The starting design is a 94-residue helical minibinder that lies against a DUF1893 domain-containing protein from Oscillospiraceae. All structures here are computed models of the complex, and the binding outcomes are predictions drawn from them, not measurements.

Target: MTDAQLHELLKDNGYTLAVLKGDQVVFHSQERGLKPLYQLYRQQPELLRDSVIADKVTGKAAAVLAVLGGAKEVYSDLISEHAFQVLESGGVKTRYGGKAPYIINRTKTGMCPMETLVMDAASPEEGAARLIEFFEGLKEKQNGTEKNERH

Starting design: SDESRRKLRRLARRMVRFFSRMARENPEEFREQLKEAAKGAGESDAAKAFAKALRKVQDVDLDDEEEVDEAADLFLDYWMKMAEEEGIADDDDQ

The predicted pose of the binder on its target:
Amino acid sequence: MTDAQLHELLKDNGYTLAVLKGDQVVFHSQERGLKPLYQLYRQQPELLRDSVIADKVTGKAAAVLAVLGGAKEVYSDLISEHAFQVLESGGVKTRYGGKAPYIINRTKTGMCPMETLVMDAASPEEGAARLIEFFEGLKEKQNGTEKNERH
Amino acid sequence: SDESRRKLRRLARRMVRFFSRMARENPEEFREQLKEAAKGAGESDAAKAFAKALRKVQDVDLDDEEEVDEAADLFLDYWMKMAEEEGIADDDDQ
Repeated sequence: MTDAQLHELLKDNGYTLAVLKGDQVVFHSQERGLKPLYQLYRQQPELLRDSVIADKVTGKAAAVLAVLGGAKEVYSDLISEHAFQVLESGGVKTRYGGKAPYIINRTKTGMCPMETLVMDAASPEEGAARLIEFFEGLKEKQNGTEKNERH
Repeated sequence: SDESRRKLRRLARRMVRFFSRMARENPEEFREQLKEAAKGAGESDAAKAFAKALRKVQDVDLDDEEEVDEAADLFLDYWMKMAEEEGIADDDDQ
């Protein structure tokens, strides 16, 4: 599929994320944020292998997951500079509508929190390890009986 | 869960160092981040928490472990509020 076709696929269906194999959509989400791609990476990583990922907004955290998932191509309506460099260094073909220095969070209050977690990671593997620590840590903190960490 | 709490705090300290260095080395960009966070503070508890964390970190002494930990706790509070607002955390127990 061309850039224009992938853009229209996202727009016409209201998708924020679509994963394709052989021009067939094998996964999609309308949910904002990194969580759908993260869950796909953890729970169904086979769907990412040799895939084309169409993403409305691709930050460095998403790029890390795409590289480690073995995606062959990413199309983004908007990509961050850091995400672009991760994809290119990881051998993932990269196409986009626009590129920005940073991905701004959805309330437009500053840099996206997921970006700050991985900004200074030395490798995709280190970035993914931080993302796993973050998502698992949030889940455990909400479910656990542990006291506030401020002490 | 102690290991998970320790890992989250370590990640929060990374954010403290990152934004403190930004404030020192690229003050125009830091001021833009704070300005945008302050704009959103009336709209969400997460944005309010982020603005508070950024205000704290601009004066943090990175060699003072207590100041770094205090700032890290503000970033943890931001993450918890963000998770509640974004639905990032699993709520299966509710």

The binder's first helix lays Leu8, Leu11, Met15, Phe18 and Phe19 along a helical face of the target that includes Thr116, Leu117, Met119 and Phe134, while its Arg10 and Arg14 pair with the target's Glu133 and Asp120. The second helix reaches a target loop at Tyr102 and Thr109 to Met111. The fourth brings Tyr78, Trp79, Met82 and Ala83 against the target's Pro113, Leu117, Phe134 and Leu138.

The first trial alters the binder by Lys7→Arg, and its predicted grip stays about as it was. Both side chains lie against the target's Glu133, and the arginine adds a salt bridge to Glu140 as the pose shifts. An exposed ion pair competes with water, which may be why it brings no clear gain.

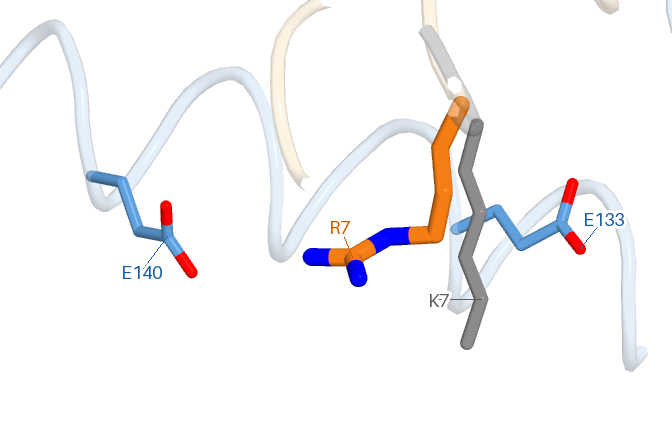
Lys7→Arg beside the target's Glu133 and Glu140, with the old side chain gray, the new one orange and target residues blue. Dashes in these pictures mark polar contacts in a single prediction; a bond that most other predictions lack is treated as absent in the text.

Met82→Trp, computed against the running best, comes out strongly positive for binding. The methionine in the fourth helix touches the target's Pro113 and Phe134, and the tryptophan keeps these while reaching Met114 and Leu138. The broad indole probably fills this hydrophobic patch more completely. The binder also resettles, losing the Arg10 salt bridge but gaining a hydrogen bond from Tyr78 to the backbone of the target's Met111. Trp82 is carried forward.

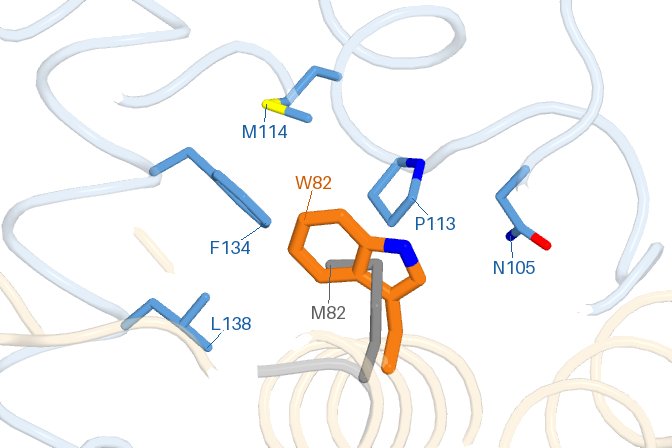
Met82→Trp among the target's Pro113, Met114, Phe134 and Leu138.

From what the model says, Glu85→Gln likely has little effect on binding. Neither side chain makes a lasting contact with the target from this spot on the fourth helix, so removing the charge presumably matters little. The running best keeps its glutamate.

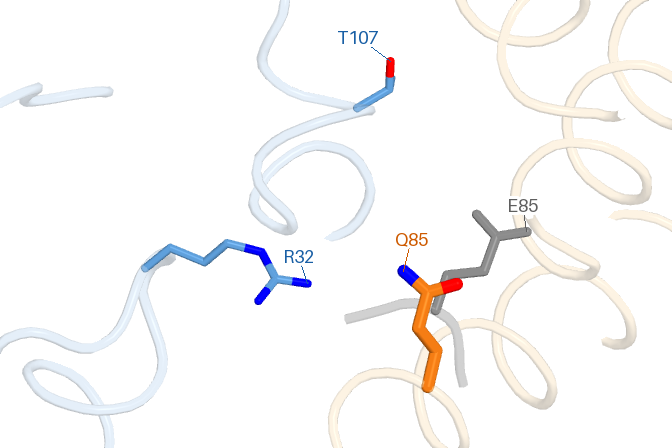
Glu85→Gln, shown with the target's Arg32 and Thr107.

The form carrying Glu29→Trp and Trp82→Met is predicted to perform far worse than the running best. In the second helix, Trp29 finds the target's Met111, where the glutamate had no stable partner. Met82, however, holds only Pro113, giving up Met114, Phe134 and Leu138. Undoing the earlier gain is the likely cause, though Trp29 may contribute.

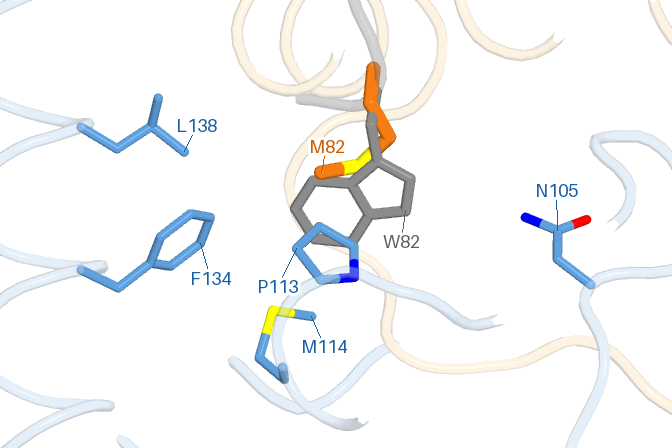
Trp82→Met with the target's Pro113, Met114, Phe134 and Leu138.

Together, Trp79→Leu and Trp82→Phe disfavor binding in the model. Leu79 stays on the target's Pro113 and Phe134 but loses Leu117. Phe82 retains Pro113 and Met114 and picks up Cys112, but no longer reaches Phe134 or Leu138, and the pose shifts. The smaller side chains seem to cover the patch less well, although this trial cannot divide the loss between them.

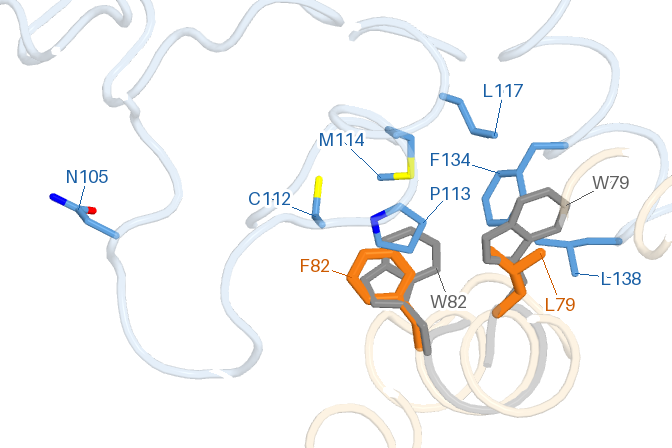
Trp82→Phe and Trp79→Leu near the target's Pro113, Met114, Leu117 and Phe134.

With Phe18→Tyr, the binder's modelled hold on the target is essentially unchanged. Either ring rests on the target's Met119 and Asp120 from the first helix, and the added hydroxyl finds no hydrogen-bond partner there. Phe18 stays.

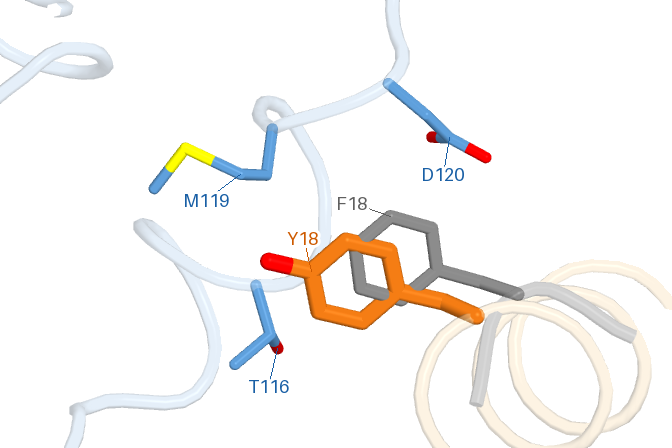
Phe18→Tyr beside the target's Thr116, Met119 and Asp120.

For Leu8→Met with Glu84→Asp, the computed outcome is flat. Met8 keeps the leucine's contacts with the target's Phe134 and Gly137 and extends to Leu138, while the shorter Asp84 gives up a glancing contact with Gln142. Both changes preserve the chemistry of their positions, which fits the result, and neither is kept.

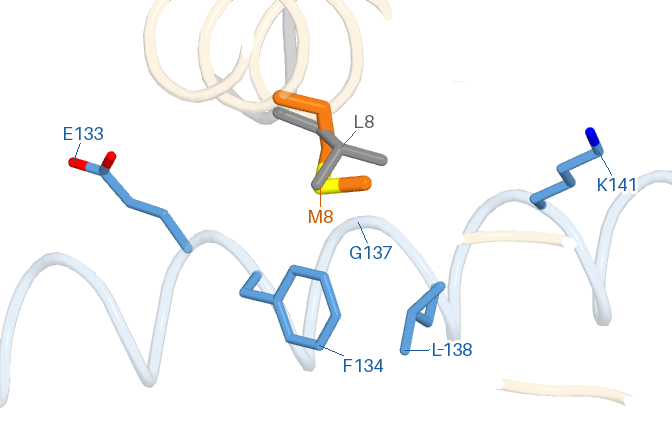
Leu8→Met next to the target's Phe134, Gly137 and Leu138.

The model suggests that Ala37→Phe with Asp93→Gln sharply diminishes binding. Beforehand, Ala37 in the second helix just grazes the target's Thr109, and Asp93, near the binder's C-terminus, brushes Gln43 and Lys139. The variant cannot be placed reliably on the target, so there are no new contacts to read. A phenyl ring might crowd the target loop, or the lost charge might matter near Lys139, but both are guesses.

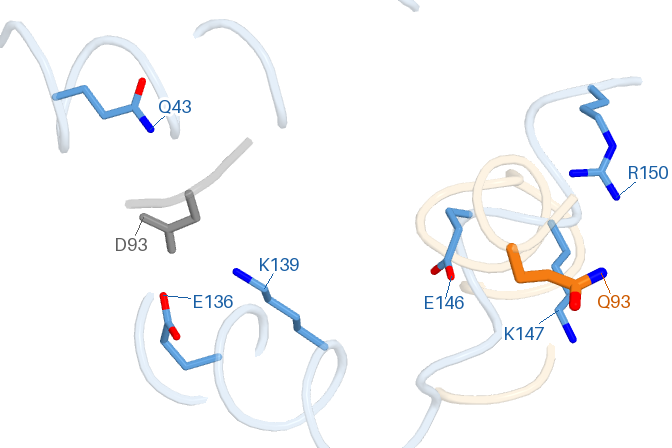
Asp93→Gln, with the variant laid onto the earlier design's pose, near the target's Gln43 and Lys139.

The Arg14→Lys, Ala83→Ile form is expected to bind less well than the running best. Lys14 loses the arginine's salt bridge to the target's Asp120 yet remains close to the like-charged Arg130. Ile83 presses on Leu138, which the alanine only skimmed, and the binder's Arg10 regains its pairing with Glu133. Uncompensated repulsion at position 14 could explain the loss, as could the branched isoleucine fitting poorly in its helix.

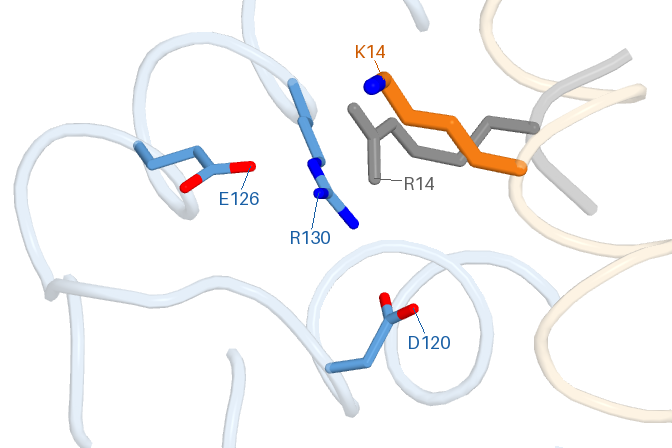
Arg14→Lys with the target's Asp120, Glu126 and Arg130.

Glu36→Met combined with Met80→Arg favors binding in the prediction. Where Glu36 leaned on the target's Ile104, Met36 lies over Thr109 and Gly110, a stretch of loop that may suit an uncharged, flexible side chain. Arg80 looks less helpful, losing the methionine's contacts with Gln142 and putting a positive charge beside the target's Lys141. But the pose shifts: the binder's Ala37 now forms a backbone-to-backbone hydrogen bond with Thr109, and its Glu85 backbone and Glu86 side chain engage the target's Arg106. The gain may come from this reseating, and neither change can take sole credit. Both are carried forward.

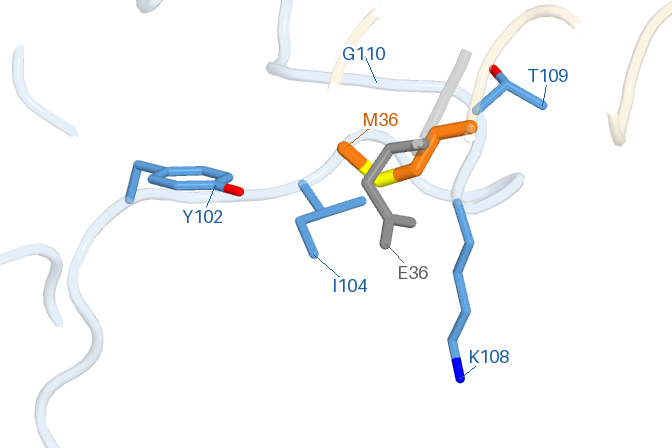
Glu36→Met along the target's Ile104, Thr109 and Gly110.

Changing Met15→Phe loosens the binder's predicted grip. The ring keeps the methionine's contacts with the target's Thr116 and Leu117 and adds Pro113, but the binder's Trp79 loses touch with Leu117. A rigid ring may disturb the packing between the first and fourth helices where a flexible chain adapts to it.

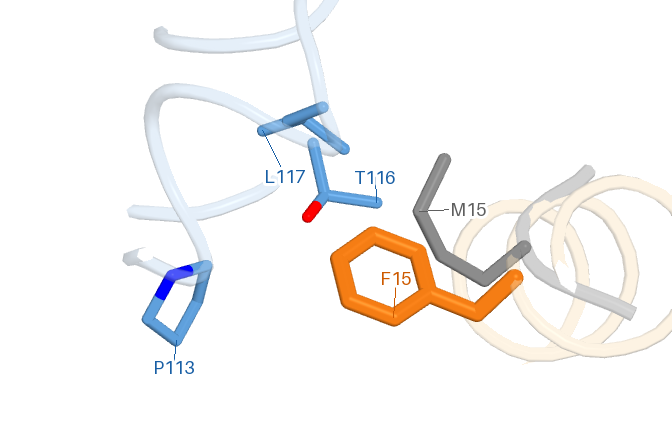
Met15→Phe against the target's Pro113, Thr116 and Leu117.

Set against the running best, Phe18→Val computes as negative for binding. Phe18 now spans the target's Thr116 and Met119, whereas the valine touches Met119 and Asp120. Some contacts appear elsewhere, including a salt bridge from the binder's Arg14 to Asp120, but its Glu29 and Ala37 lose their hydrogen bonds to the target's Tyr102 and Thr109. A small branched side chain probably cannot replace the ring's flat surface.

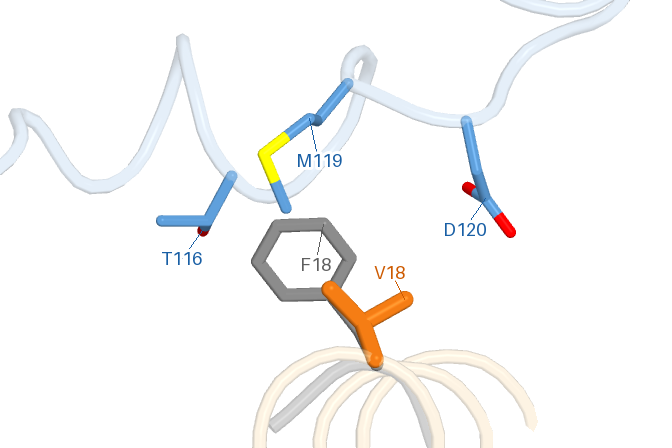
Phe18→Val with the target's Thr116, Met119 and Asp120.

According to the model, Ser4→Pro with Glu32→Lys likely enhances binding. Pro4 rests on the target's Glu140 much as the serine did, position 32 stays clear of the target either way, and the backbone hydrogen bond from the binder's Glu85 to Arg106 disappears. The contacts do not explain the gain. Proline is often comfortable in the opening turn of a helix, and the charge reversal could act at a distance, but neither is tested alone. Both changes join the running best.

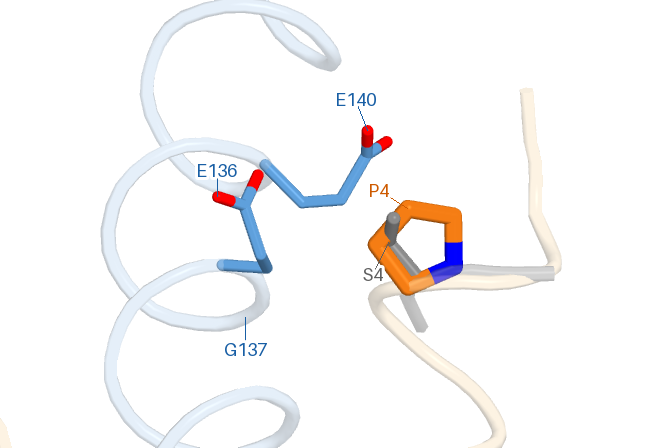
Ser4→Pro near the target's Glu136, Gly137 and Glu140.

The Leu11→Val form falls short of the running best in predicted binding. From the first helix, the leucine reaches the target's Leu117, Arg130, Glu133 and Phe134, while the valine keeps only Leu117 and Glu133. The binder's Ile88 also comes away from Phe135. Both residues are hydrophobic, so the leucine's extra reach is probably what counts.

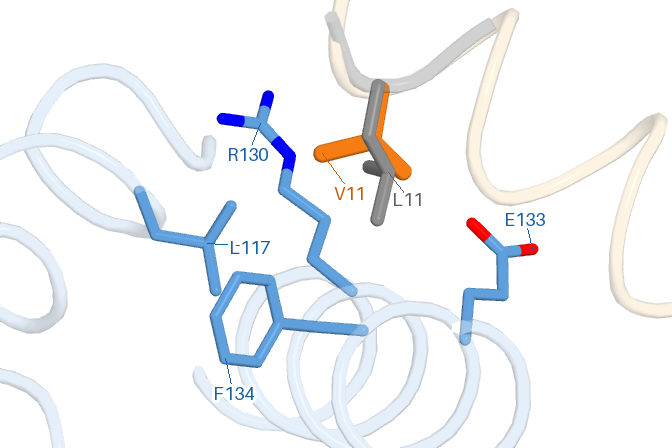
Leu11→Val among the target's Leu117, Arg130, Glu133 and Phe134.

Pro4→Asn together with Phe18→Tyr works against binding in the model. Asn4 still touches the target's Glu140 and Tyr18 still covers Thr116 and Met119, so the contacts offer little explanation. Tyr18 was neutral earlier, which casts suspicion on losing the proline, but that test was made in a different background.

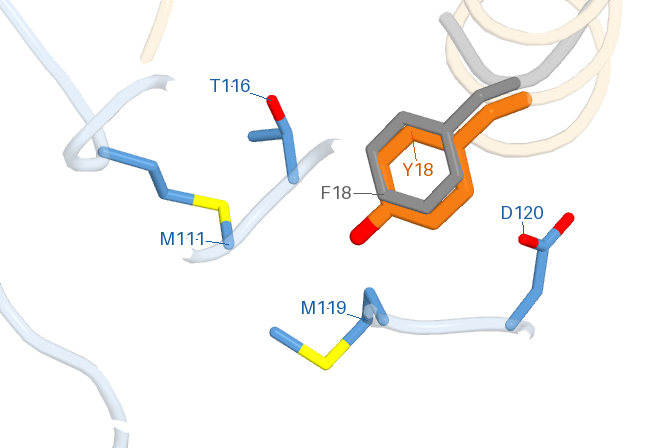
Phe18→Tyr with the target's Met111, Thr116, Met119 and Asp120.

When the binder takes Glu66→Ala and Trp79→Leu, its computed grip remains much the same. Position 66 has no persistent contact before or after. Leu79 only skirts the target's Pro113 and Phe134, where the tryptophan sat firmly on Leu117 and Phe134. Gains along the binder's first helix, including a salt bridge from Lys7 to Glu136, may offset this. The result hints that the earlier loss with Leu79 and Phe82 owed more to position 82. Neither change is adopted.

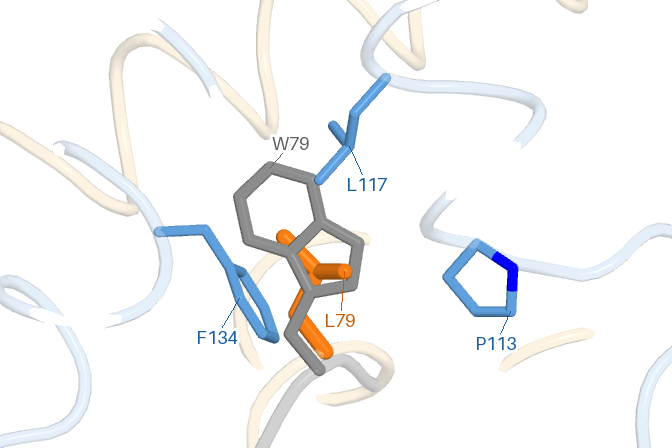
Trp79→Leu near the target's Pro113, Leu117 and Phe134.

Phe18→Tyr with Glu85→Asp gives a negative computed outcome relative to the running best. Tyr18 keeps the contacts with the target's Thr116 and Met119, and Asp85 makes a backbone hydrogen bond to Arg106, which the glutamate hardly reached. Nothing in these contacts accounts for the loss. Aspartate is a poorer helix former than glutamate, but Tyr18 has now appeared in two weaker variants and may itself carry a cost in this background.

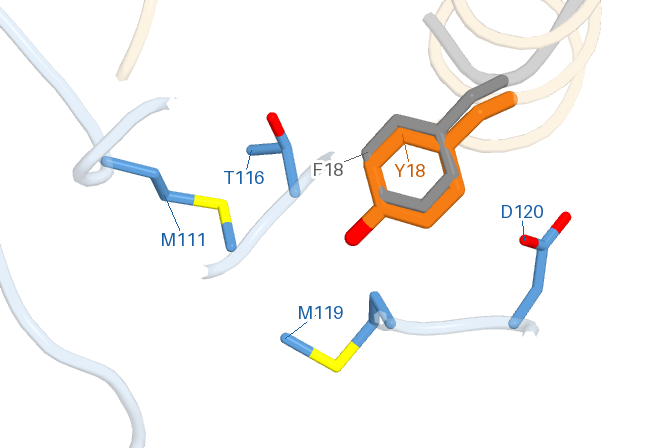
Phe18→Tyr alongside the target's Thr116, Met119 and Asp120.

The best design overall carries Ser4→Pro, Glu32→Lys, Glu36→Met, Met80→Arg and Met82→Trp. It is predicted to bind far better than the start, and its interface is modelled with confidence.

Final design: SDEPRRKLRRLARRMVRFFSRMARENPEEFRKQLKMAAKGAGESDAAKAFAKALRKVQDVDLDDEEEVDEAADLFLDYWRKWAEEEGIADDDDQ

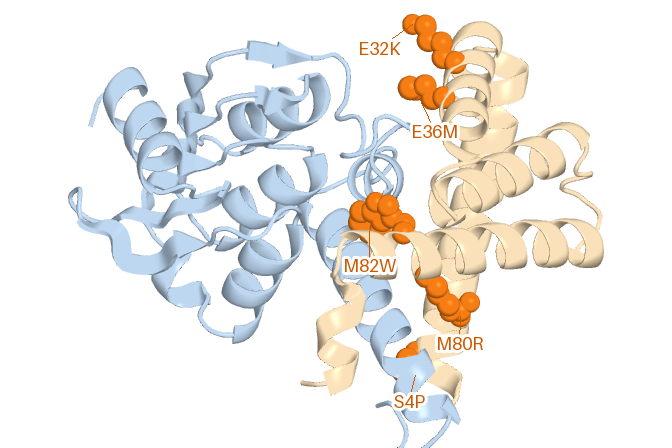
The whole final complex, with the target pale blue, the binder pale orange and the side chains that differ from the start as orange spheres.

What the predictions favor against this target is, above all, close hydrophobic cover of its Pro113, Met114, Thr116, Leu117, Met119 and Phe134. The clearest preferences on the binder are a broad tryptophan at 82, leucine's reach at 11, a flexible methionine at 15 and an aromatic ring at 18, with phenylalanine the safer choice. Positions 8 and 79 appear more tolerant of other hydrophobic residues.

Around this core, the favored design meets the target's Thr109 loop with Met36 and the backbone of a small Ala37, and hydrogen-bonds to Tyr102 through Glu29 and Gln33. Its Arg10 pairs with the target's Glu133, Glu86 with Arg106, and Asp90 and Asp91 with Lys35. Pro4, Lys32, Met36 and Arg80 are supported only in the pairs in which they arrived. The predictions argue against shrinking positions 11, 18 or 82, against phenylalanine at 15 and, less certainly, against bulk at 37. They also give no reason to expect that an extra exposed salt bridge will improve binding by itself.